Interviewer: Which surface does this minibinder cover? The target is a RelE/ParE family toxin from a type II toxin-antitoxin system of Endozoicomonas.

Target sequence: MKVRLSVAARDDYRKIATYLDEHCPAVTDRILDTLKFNLDRLQDHPMAGNKVGRYRKIQVVGTPYVMYYLLTTSELLVVRIFHEKQKR

Starting binder: QKYSDGDYSISVIVDDSSKSEELKKLILEEAEKSGAQVDIYENEKTGRLFLFVDASDEDDFEKMRDLIEDFLKKNGLKFKISSYPGFQFINNSQ

The two are predicted to dock like this:
Amino acid sequence: MKVRLSVAARDDYRKIATYLDEHCPAVTDRILDTLKFNLDRLQDHPMAGNKVGRYRKIQVVGTPYVMYYLLTTSELLVVRIFHEKQKR
Amino acid sequence: QKYSDGDYSISVIVDDSSKSEELKKLILEEAEKSGAQVDIYENEKTGRLFLFVDASDEDDFEKMRDLIEDFLKKNGLKFKISSYPGFQFINNSQ
Repeated sequence: MKVRLSVAARDDYRKIATYLDEHCPAVTDRILDTLKFNLDRLQDHPMAGNKVGRYRKIQVVGTPYVMYYLLTTSELLVVRIFHEKQKR
Repeated sequence: QKYSDGDYSISVIVDDSSKSEELKKLILEEAEKSGAQVDIYENEKTGRLFLFVDASDEDDFEKMRDLIEDFLKKNGLKFKISSYPGFQFINNSQ
């Protein structure tokens, strides 16, 4: 299944990456690599996230981040990436 | 500039900002030709450069990714490149 990021999710990723490097540089690479690893695993396990309305929600294990995504027949679209403690 | 829908994205982290102005110039010139959107962040505390490129066309995306990688390798810079869709991770720190 092809994994894509929405415009909003890429904005979320960019803000996460720059925030971590500015405030917590020691963990930036680990967090970003873990996000990428989990995106790769979703290609093989697209139903791993819990259903929340039309979305699925998955905790990125080992990080404080959650991903919201949509499934179609052939594609997985990550729509948002949020910090689990920072409500929307 | 036209904001891309974000079908194809490239994220670049460069550990050494010594060539940052040359790279910025190169990427912005190519983005102007293709219509890709570029966002650049330089962290003075870490000396790292972040590039985010959004392209709406697969050919433009692949050309931009290869251009960035070739420039960084040619200049001996340490970097990581991630791209979507089709997940690709390039790490020149090994």

Designer: The binder lays its sheet across the target's helices, from Arg10 to Leu39, and reaches the target strand holding Lys2 and Leu5. That surface mixes charged side chains with nonpolar patches. All structures and effects on binding here are computed, not measured. Each trial is compared with the parent sequence, meaning the best design so far.

Interviewer: Take D5Y+G6P+F87M. Binder Asp5 and Gly6 only graze the target around Val7, and Phe87 brushes target Lys36 and Gln43. Would dropping this variant mean missing a better predicted binder?

Designer: No, it's predicted to bind about the same, so the parent sequence stays. Tyr5 settles against target Ser6 and Leu77, and Met87 against Asp40 and Gln43. Binder Asp39 loses its salt bridge to target Arg14, which may offset those gains.

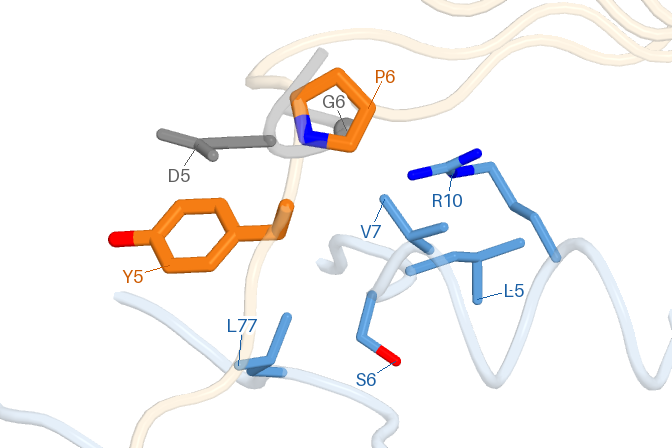
D5Y and G6P near target Val7 and Leu77, with old side chains gray, new ones orange and target residues blue. Each close-up shows one of several predicted models, with close polar atoms joined by dashes; the text counts only contacts that most of the models share.

Interviewer: Binder Gly86, in the fourth strand, hardly reaches target Val3. With G86V, would the modelled complex be more or less stable?

Designer: More stable, by the prediction, and the swap joins the parent sequence. Val86 rests on target Gln43, and binder Tyr84 gains a hydrogen bond to target Asp40. Valine suits strands far better than flexible glycine does, so it probably steadies this segment too.

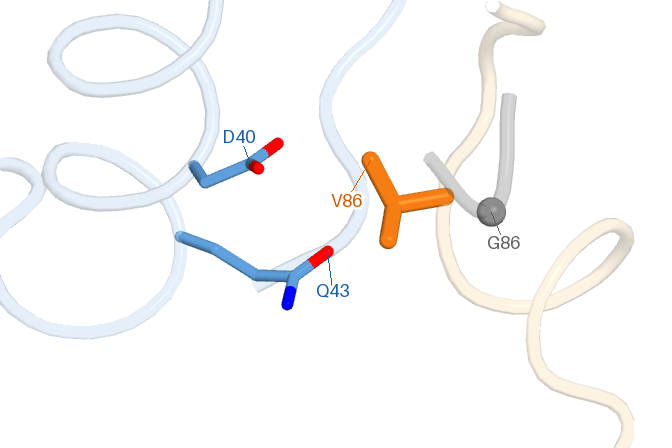
G86V beside target Asp40 and Gln43.

Interviewer: Does Y3S+K80R+V86N improve predicted binding? Binder Tyr3 now has no lasting contact, Lys80 pairs with target Asp29 and Asp33, and Val86 meets Gln43.

Designer: No, predicted binding stays about the same, and nothing is carried forward. Arg80 keeps the salt bridge to target Asp33, and Asn86 hydrogen-bonds to Asp40. Those look like even trades.

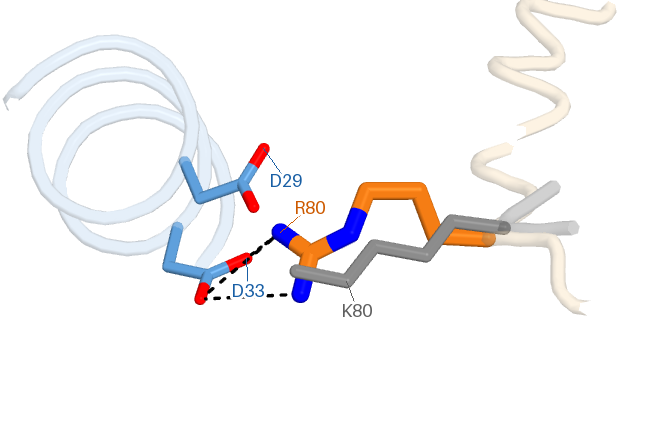
K80R beside target Asp29 and Asp33.

Interviewer: Binder Gln37 makes no regular contact, Phe52 lies on target Tyr13 and Arg14, and Ser82 skims Lys36. Would you expect weaker binding from Q37R+F52L+S82L?

Designer: Yes, far weaker binding is predicted. Leu82 reaches target Tyr13 and Lys36, but Leu52 only grazes Arg10. The binder shifts, breaking the salt bridge from its Asp39 to target Arg14. Losing the broad ring at 52 is a plausible cause, though the swaps aren't separated.

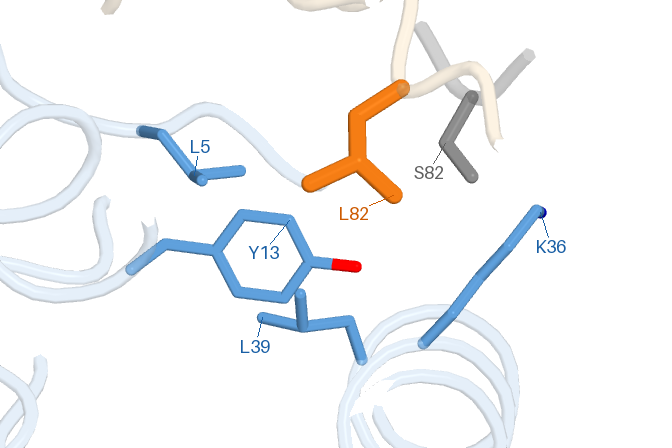
S82L among target Leu5, Tyr13, Lys36 and Leu39.

Interviewer: Binder Phe50, in the third strand, covers target Ala17 and Asp21. If I skip F50N, do I miss a better predicted binder?

Designer: No, predicted binding falls sharply, and the binder has no reliable placement. This swap stands alone, so Phe50 clearly matters. A small polar amide probably can't replace a ring covering the nonpolar patch at target Ala17.

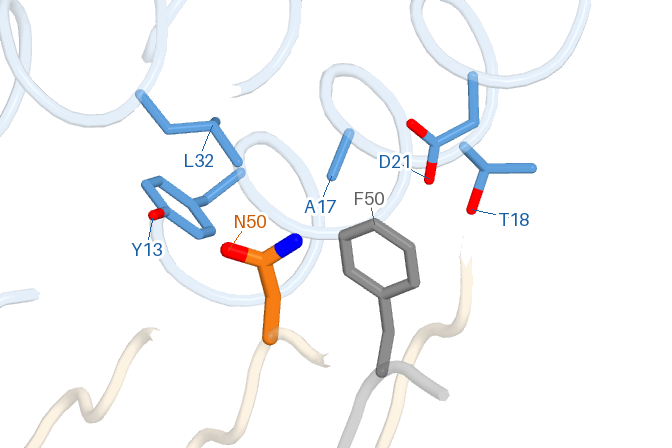
F50N near target Ala17 and Asp21.

Interviewer: Binder Lys2 has no settled contact, Ser9 sits against target Arg10, and Tyr41 against Thr18. What would K2Y+S9W+Y41S do to the complex's computed stability?

Designer: It's predicted to be much less stable, with no dependable binding position. Tryptophan may crowd target Arg10, or serine may leave Thr18 uncovered. This trial can't tell those apart.

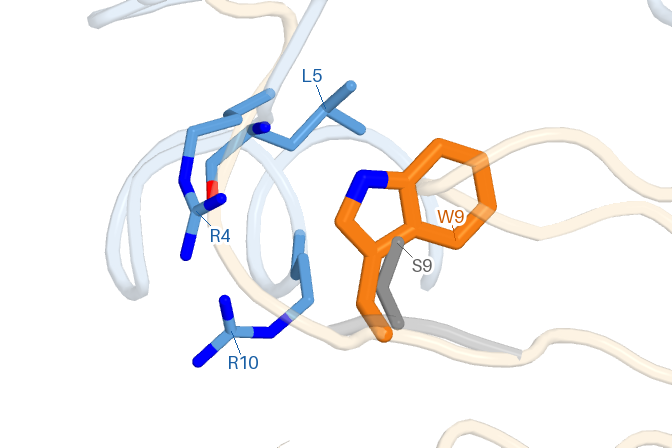
S9W near target Arg4, Leu5 and Arg10.

Interviewer: Binder Gln1 holds on to nothing in the target. Does Q1R help predicted binding?

Designer: No, the prediction is about level, so Gln1 stays. Arg1 finds no partner either, as is common at a loose chain end. Binder Asp7 loses its salt bridge to target Arg4 with little apparent cost.

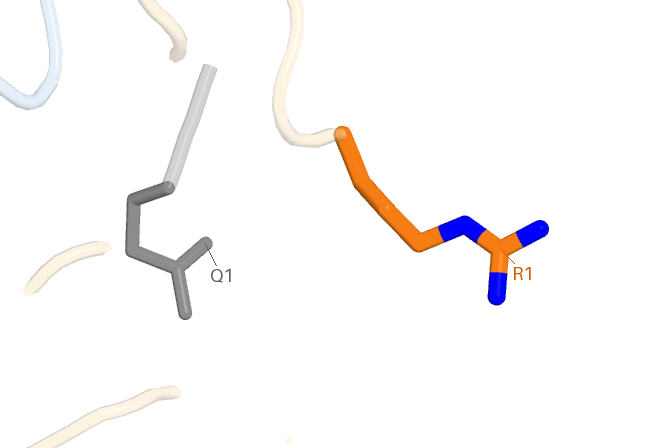
Q1R, with no target residue close enough to be drawn.

Interviewer: Is Y41R+R48K+F52Y predicted to bind less well than the parent sequence? Binder Tyr41 contacts target Thr18, Arg48 pairs with Asp21 and Asp29, and Phe52 lies over Tyr13 and Arg14.

Designer: Yes, much weaker binding is expected, and the binder's placement becomes uncertain. Arg41 would bring positive charge toward target Arg14, lysine may not span both aspartates, and Tyr52 adds a hydroxyl to accommodate. Any of these could contribute.

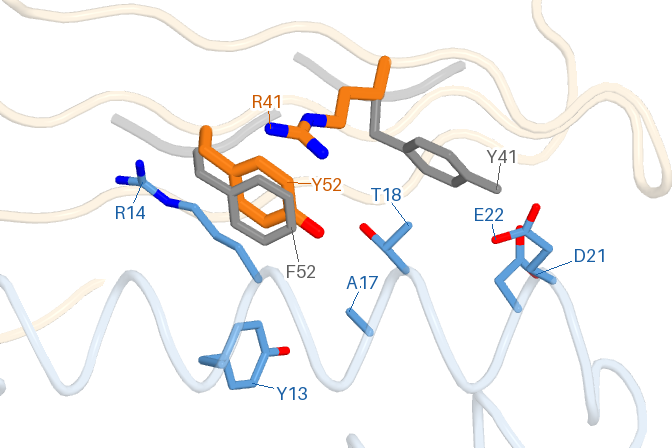
F52Y and Y41R along the target helix from Tyr13 to Glu22.

Interviewer: Binder Lys80 forms salt bridges with target Asp29 and Asp33. Would leaving out K80N cost me a better predicted binder?

Designer: No, predicted binding declines. Short, neutral Asn80 only brushes target Asp33 and Lys36, and the salt bridges are gone. Since arginine was tolerated here, the position seems to need a long, positive side chain.

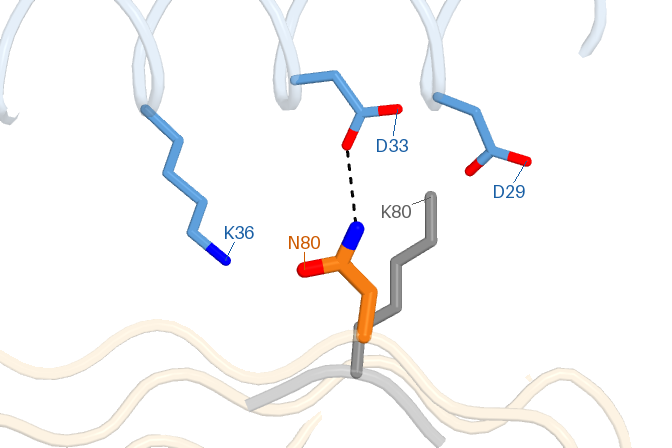
K80N near target Asp29, Asp33 and Lys36.

Interviewer: Binder Gly6 makes a backbone hydrogen bond to target Arg10, Pro85 leans on Lys2 and Arg4, and Phe87 grazes Lys2. Is the modelled complex more or less stable with G6P+P85Q+F87Y?

Designer: More stable in the model, and all three swaps enter the parent sequence. The binder shifts and Pro6 has no lasting contact, but Gln85 and Tyr87 both hydrogen-bond to target Arg4. Their backbones also pair with target Leu5, and Tyr87's with Val7 too. Proline lacks a backbone NH, so replacing it at 85 may allow this strand pairing, though no swap is isolated.

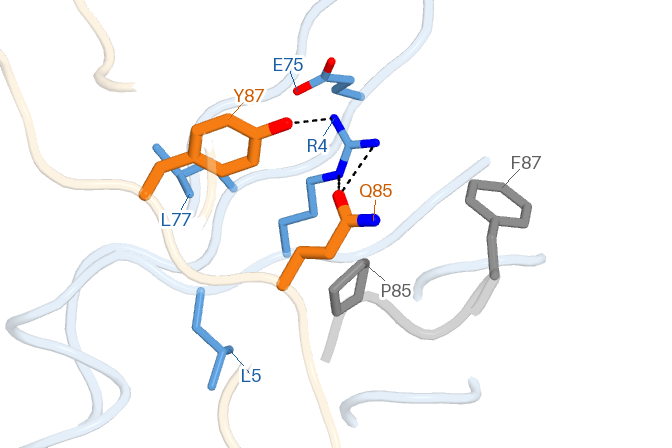
F87Y and P85Q beside target Arg4, Leu5 and Leu77.

Interviewer: Does I10R+Y41Q+F89Y raise computed affinity? Binder Ile10 just reaches target Arg14, Tyr41 rests on Thr18, and Phe89 now lies against Leu70, Leu77 and Val79.

Designer: No, it's predicted to bind far worse, without a trustworthy arrangement. Binder Arg10 could repel target Arg14 or disturb the fold, and Tyr89 brings a hydroxyl to a greasy patch. Every replacement of Tyr41 has accompanied a steep drop, though always with other swaps.

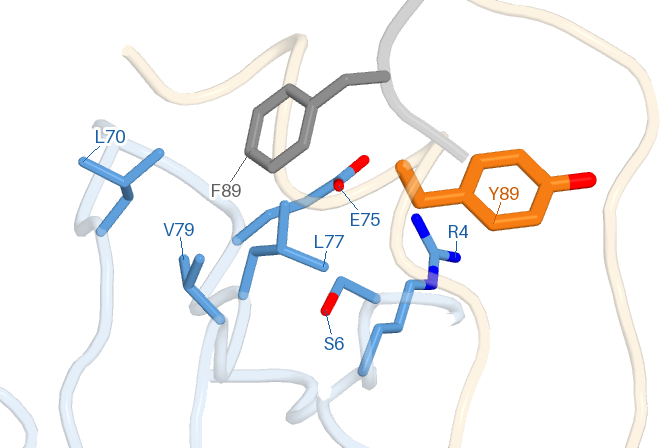
F89Y near target Leu70, Leu77 and Val79.

Interviewer: Binder Lys80 now touches target Asp29 and pairs with Asp33. Would you expect K80R alone to weaken binding?

Designer: No, comparable binding is predicted, and lysine stays. Arg80 forms salt bridges with both aspartates and touches target Leu32. The extra contacts bring no clear gain, which suggests either positive side chain does the job.

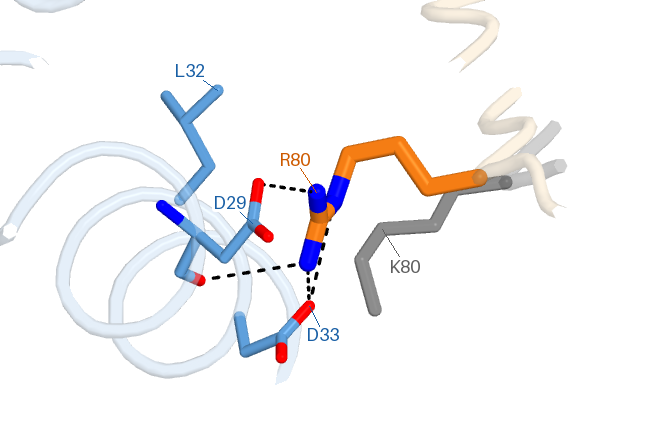
K80R beside target Asp29, Leu32 and Asp33.

Interviewer: Binder Tyr3 lies on target Leu77, Ser9 touches Arg10 and hydrogen-bonds to Arg14, and Ile81 skims Lys36. Do I lose a better predicted binder by omitting Y3E+S9E+I81V?

Designer: No, predicted binding drops steeply, and no convincing complex emerges. Glutamate might seem suited to those arginines, but position 9 may be too tight for it, as perhaps for tryptophan. Losing Tyr3's ring or trimming Ile81 could also be responsible.

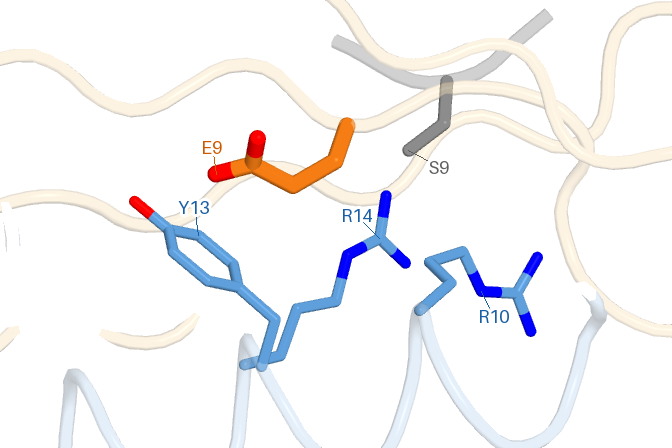
S9E near target Arg10, Tyr13 and Arg14.

Interviewer: Would I10K+D54E+S82N make the modelled complex more or less stable? Binder Ile10 grazes target Arg14, Asp54 pairs with Arg10 and Arg14, and Ser82 meets Lys36.

Designer: Far less stable, as modelled, with no well-defined placement. Glu54 keeps the charge, but its length may spoil the salt bridges. Lys10, like arginine before it, puts charge in place of a nonpolar strand residue. The cause remains open.

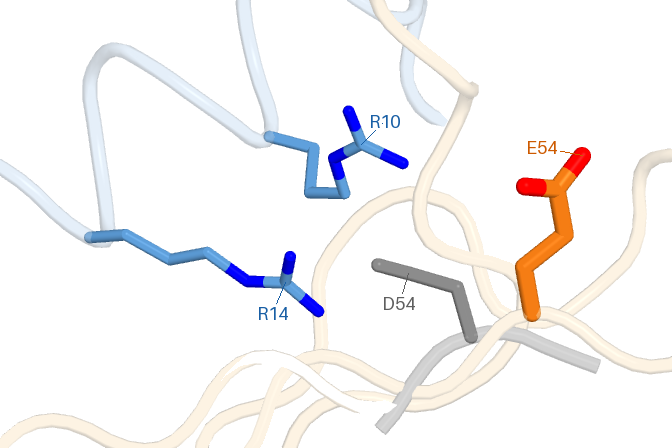
D54E beside target Arg10 and Arg14.

Interviewer: Binder Ser82 touches target Lys36, Ser83 has no regular partner, and Tyr84 lies on Leu5 and Leu39 while hydrogen-bonding to Asp40. Does S82K+S83V+Y84F strengthen computed binding?

Designer: Yes, predicted binding rises greatly, and this becomes the parent sequence. Lys82 stretches along target Leu32 and Lys36 and forms a salt bridge with Asp33. Val83's backbone hydrogen-bonds to Lys36, while Phe84 nestles among Leu5, Tyr13, Lys36 and Leu39. Added charge pairing and snugger nonpolar contact probably outweigh the lost hydroxyl, but the credit belongs to the set.

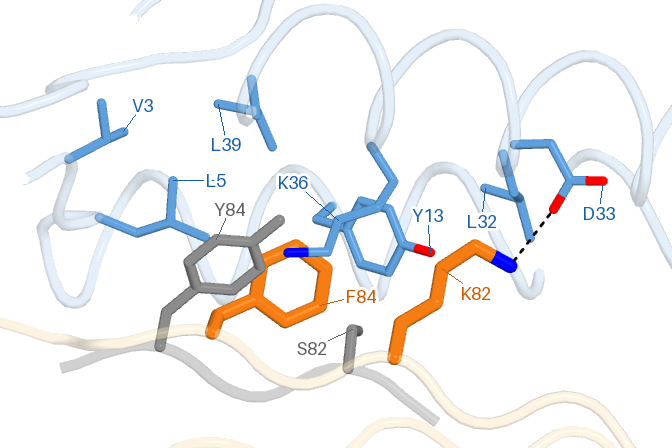
Y84F and S82K among target Leu5, Tyr13, Asp33, Lys36 and Leu39.

Interviewer: Is K80R+K82S+Q85N expected to bind less well? Binder Lys80 and Lys82 both pair with target Asp33, Lys82 also lines Leu32 and Lys36, and Gln85's backbone bonds to Leu5.

Designer: Yes, far weaker binding is predicted. Arg80 keeps its salt bridge and Asn85 its backbone bond, but Ser82 merely grazes target Tyr13. K80R was neutral earlier, so losing Lys82 is the likeliest cause, although Asn85 may contribute.

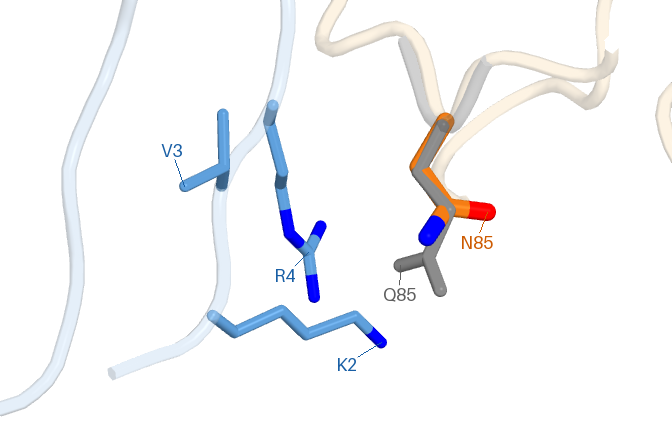
Q85N beside target Lys2, Val3 and Arg4.

Interviewer: Binder Phe84 sits among target Leu5, Tyr13, Lys36 and Leu39, Gln85 pairs with Leu5's backbone, and Phe89 covers Leu70 and Leu77. Would dropping F84L+Q85E+F89W mean missing a better predicted binder?

Designer: No, predicted binding is much worse. Glu85 gains salt bridges to target Lys2 and Arg4, but Leu84 loses Leu5 and Leu39, and Trp89 finds no stable contact. Binder Val83's bond to target Lys36 also disappears. The new charge pairs apparently can't make up for the lost fit.

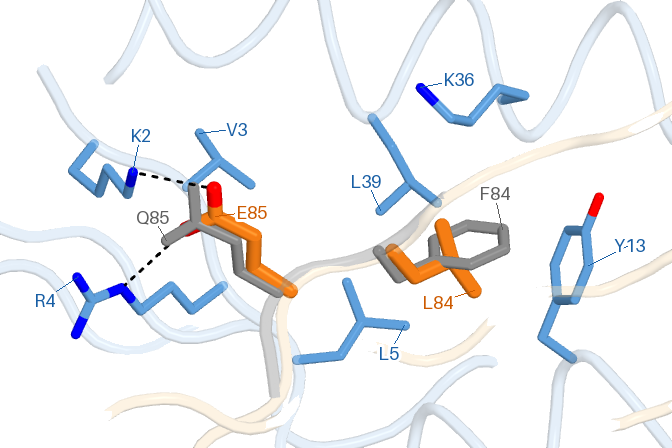
F84L and Q85E near target Lys2, Arg4, Leu5 and Leu39.

Interviewer: Which design comes out best overall?

Designer: The one carrying G6P+S82K+S83V+Y84F+P85Q+G86V+F87Y. It's predicted to bind far better than the start, with a confidently modelled interface.

Final binder: QKYSDPDYSISVIVDDSSKSEELKKLILEEAEKSGAQVDIYENEKTGRLFLFVDASDEDDFEKMRDLIEDFLKKNGLKFKIKVFQVYQFINNSQ

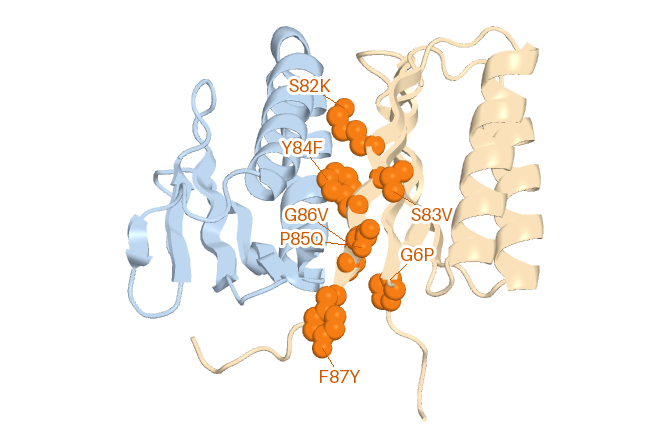
The whole final complex, with the target pale blue, the binder pale orange and side chains that differ from the start as orange spheres.

Interviewer: So what does this target want from a binder?

Designer: The predictions favor aromatic rings against its helices: binder Phe50 over target Ala17, Phe52 and Tyr41 around Arg14 and Thr18, and Phe84 between Leu5 and Leu39. Binder Phe89 covers target Leu70 and Leu77.

They also favor matched charges, with binder Arg48, Lys80 and Lys82 facing target Asp21, Asp29 and Asp33, and binder Asp39 and Asp54 facing the target's Arg10 and Arg14 patch. The binder's fourth strand does best with valine at 86 and a backbone that pairs with target Leu5 through positions 85 and 87.

The clearest things to avoid are a small polar residue at binder position 50 and a short neutral one at 80. Combined swaps also argue, less firmly, against replacing the rings at 41, 52 and 89, shrinking Lys82 or Phe84, enlarging Ser9, or putting positive charge at binder position 10.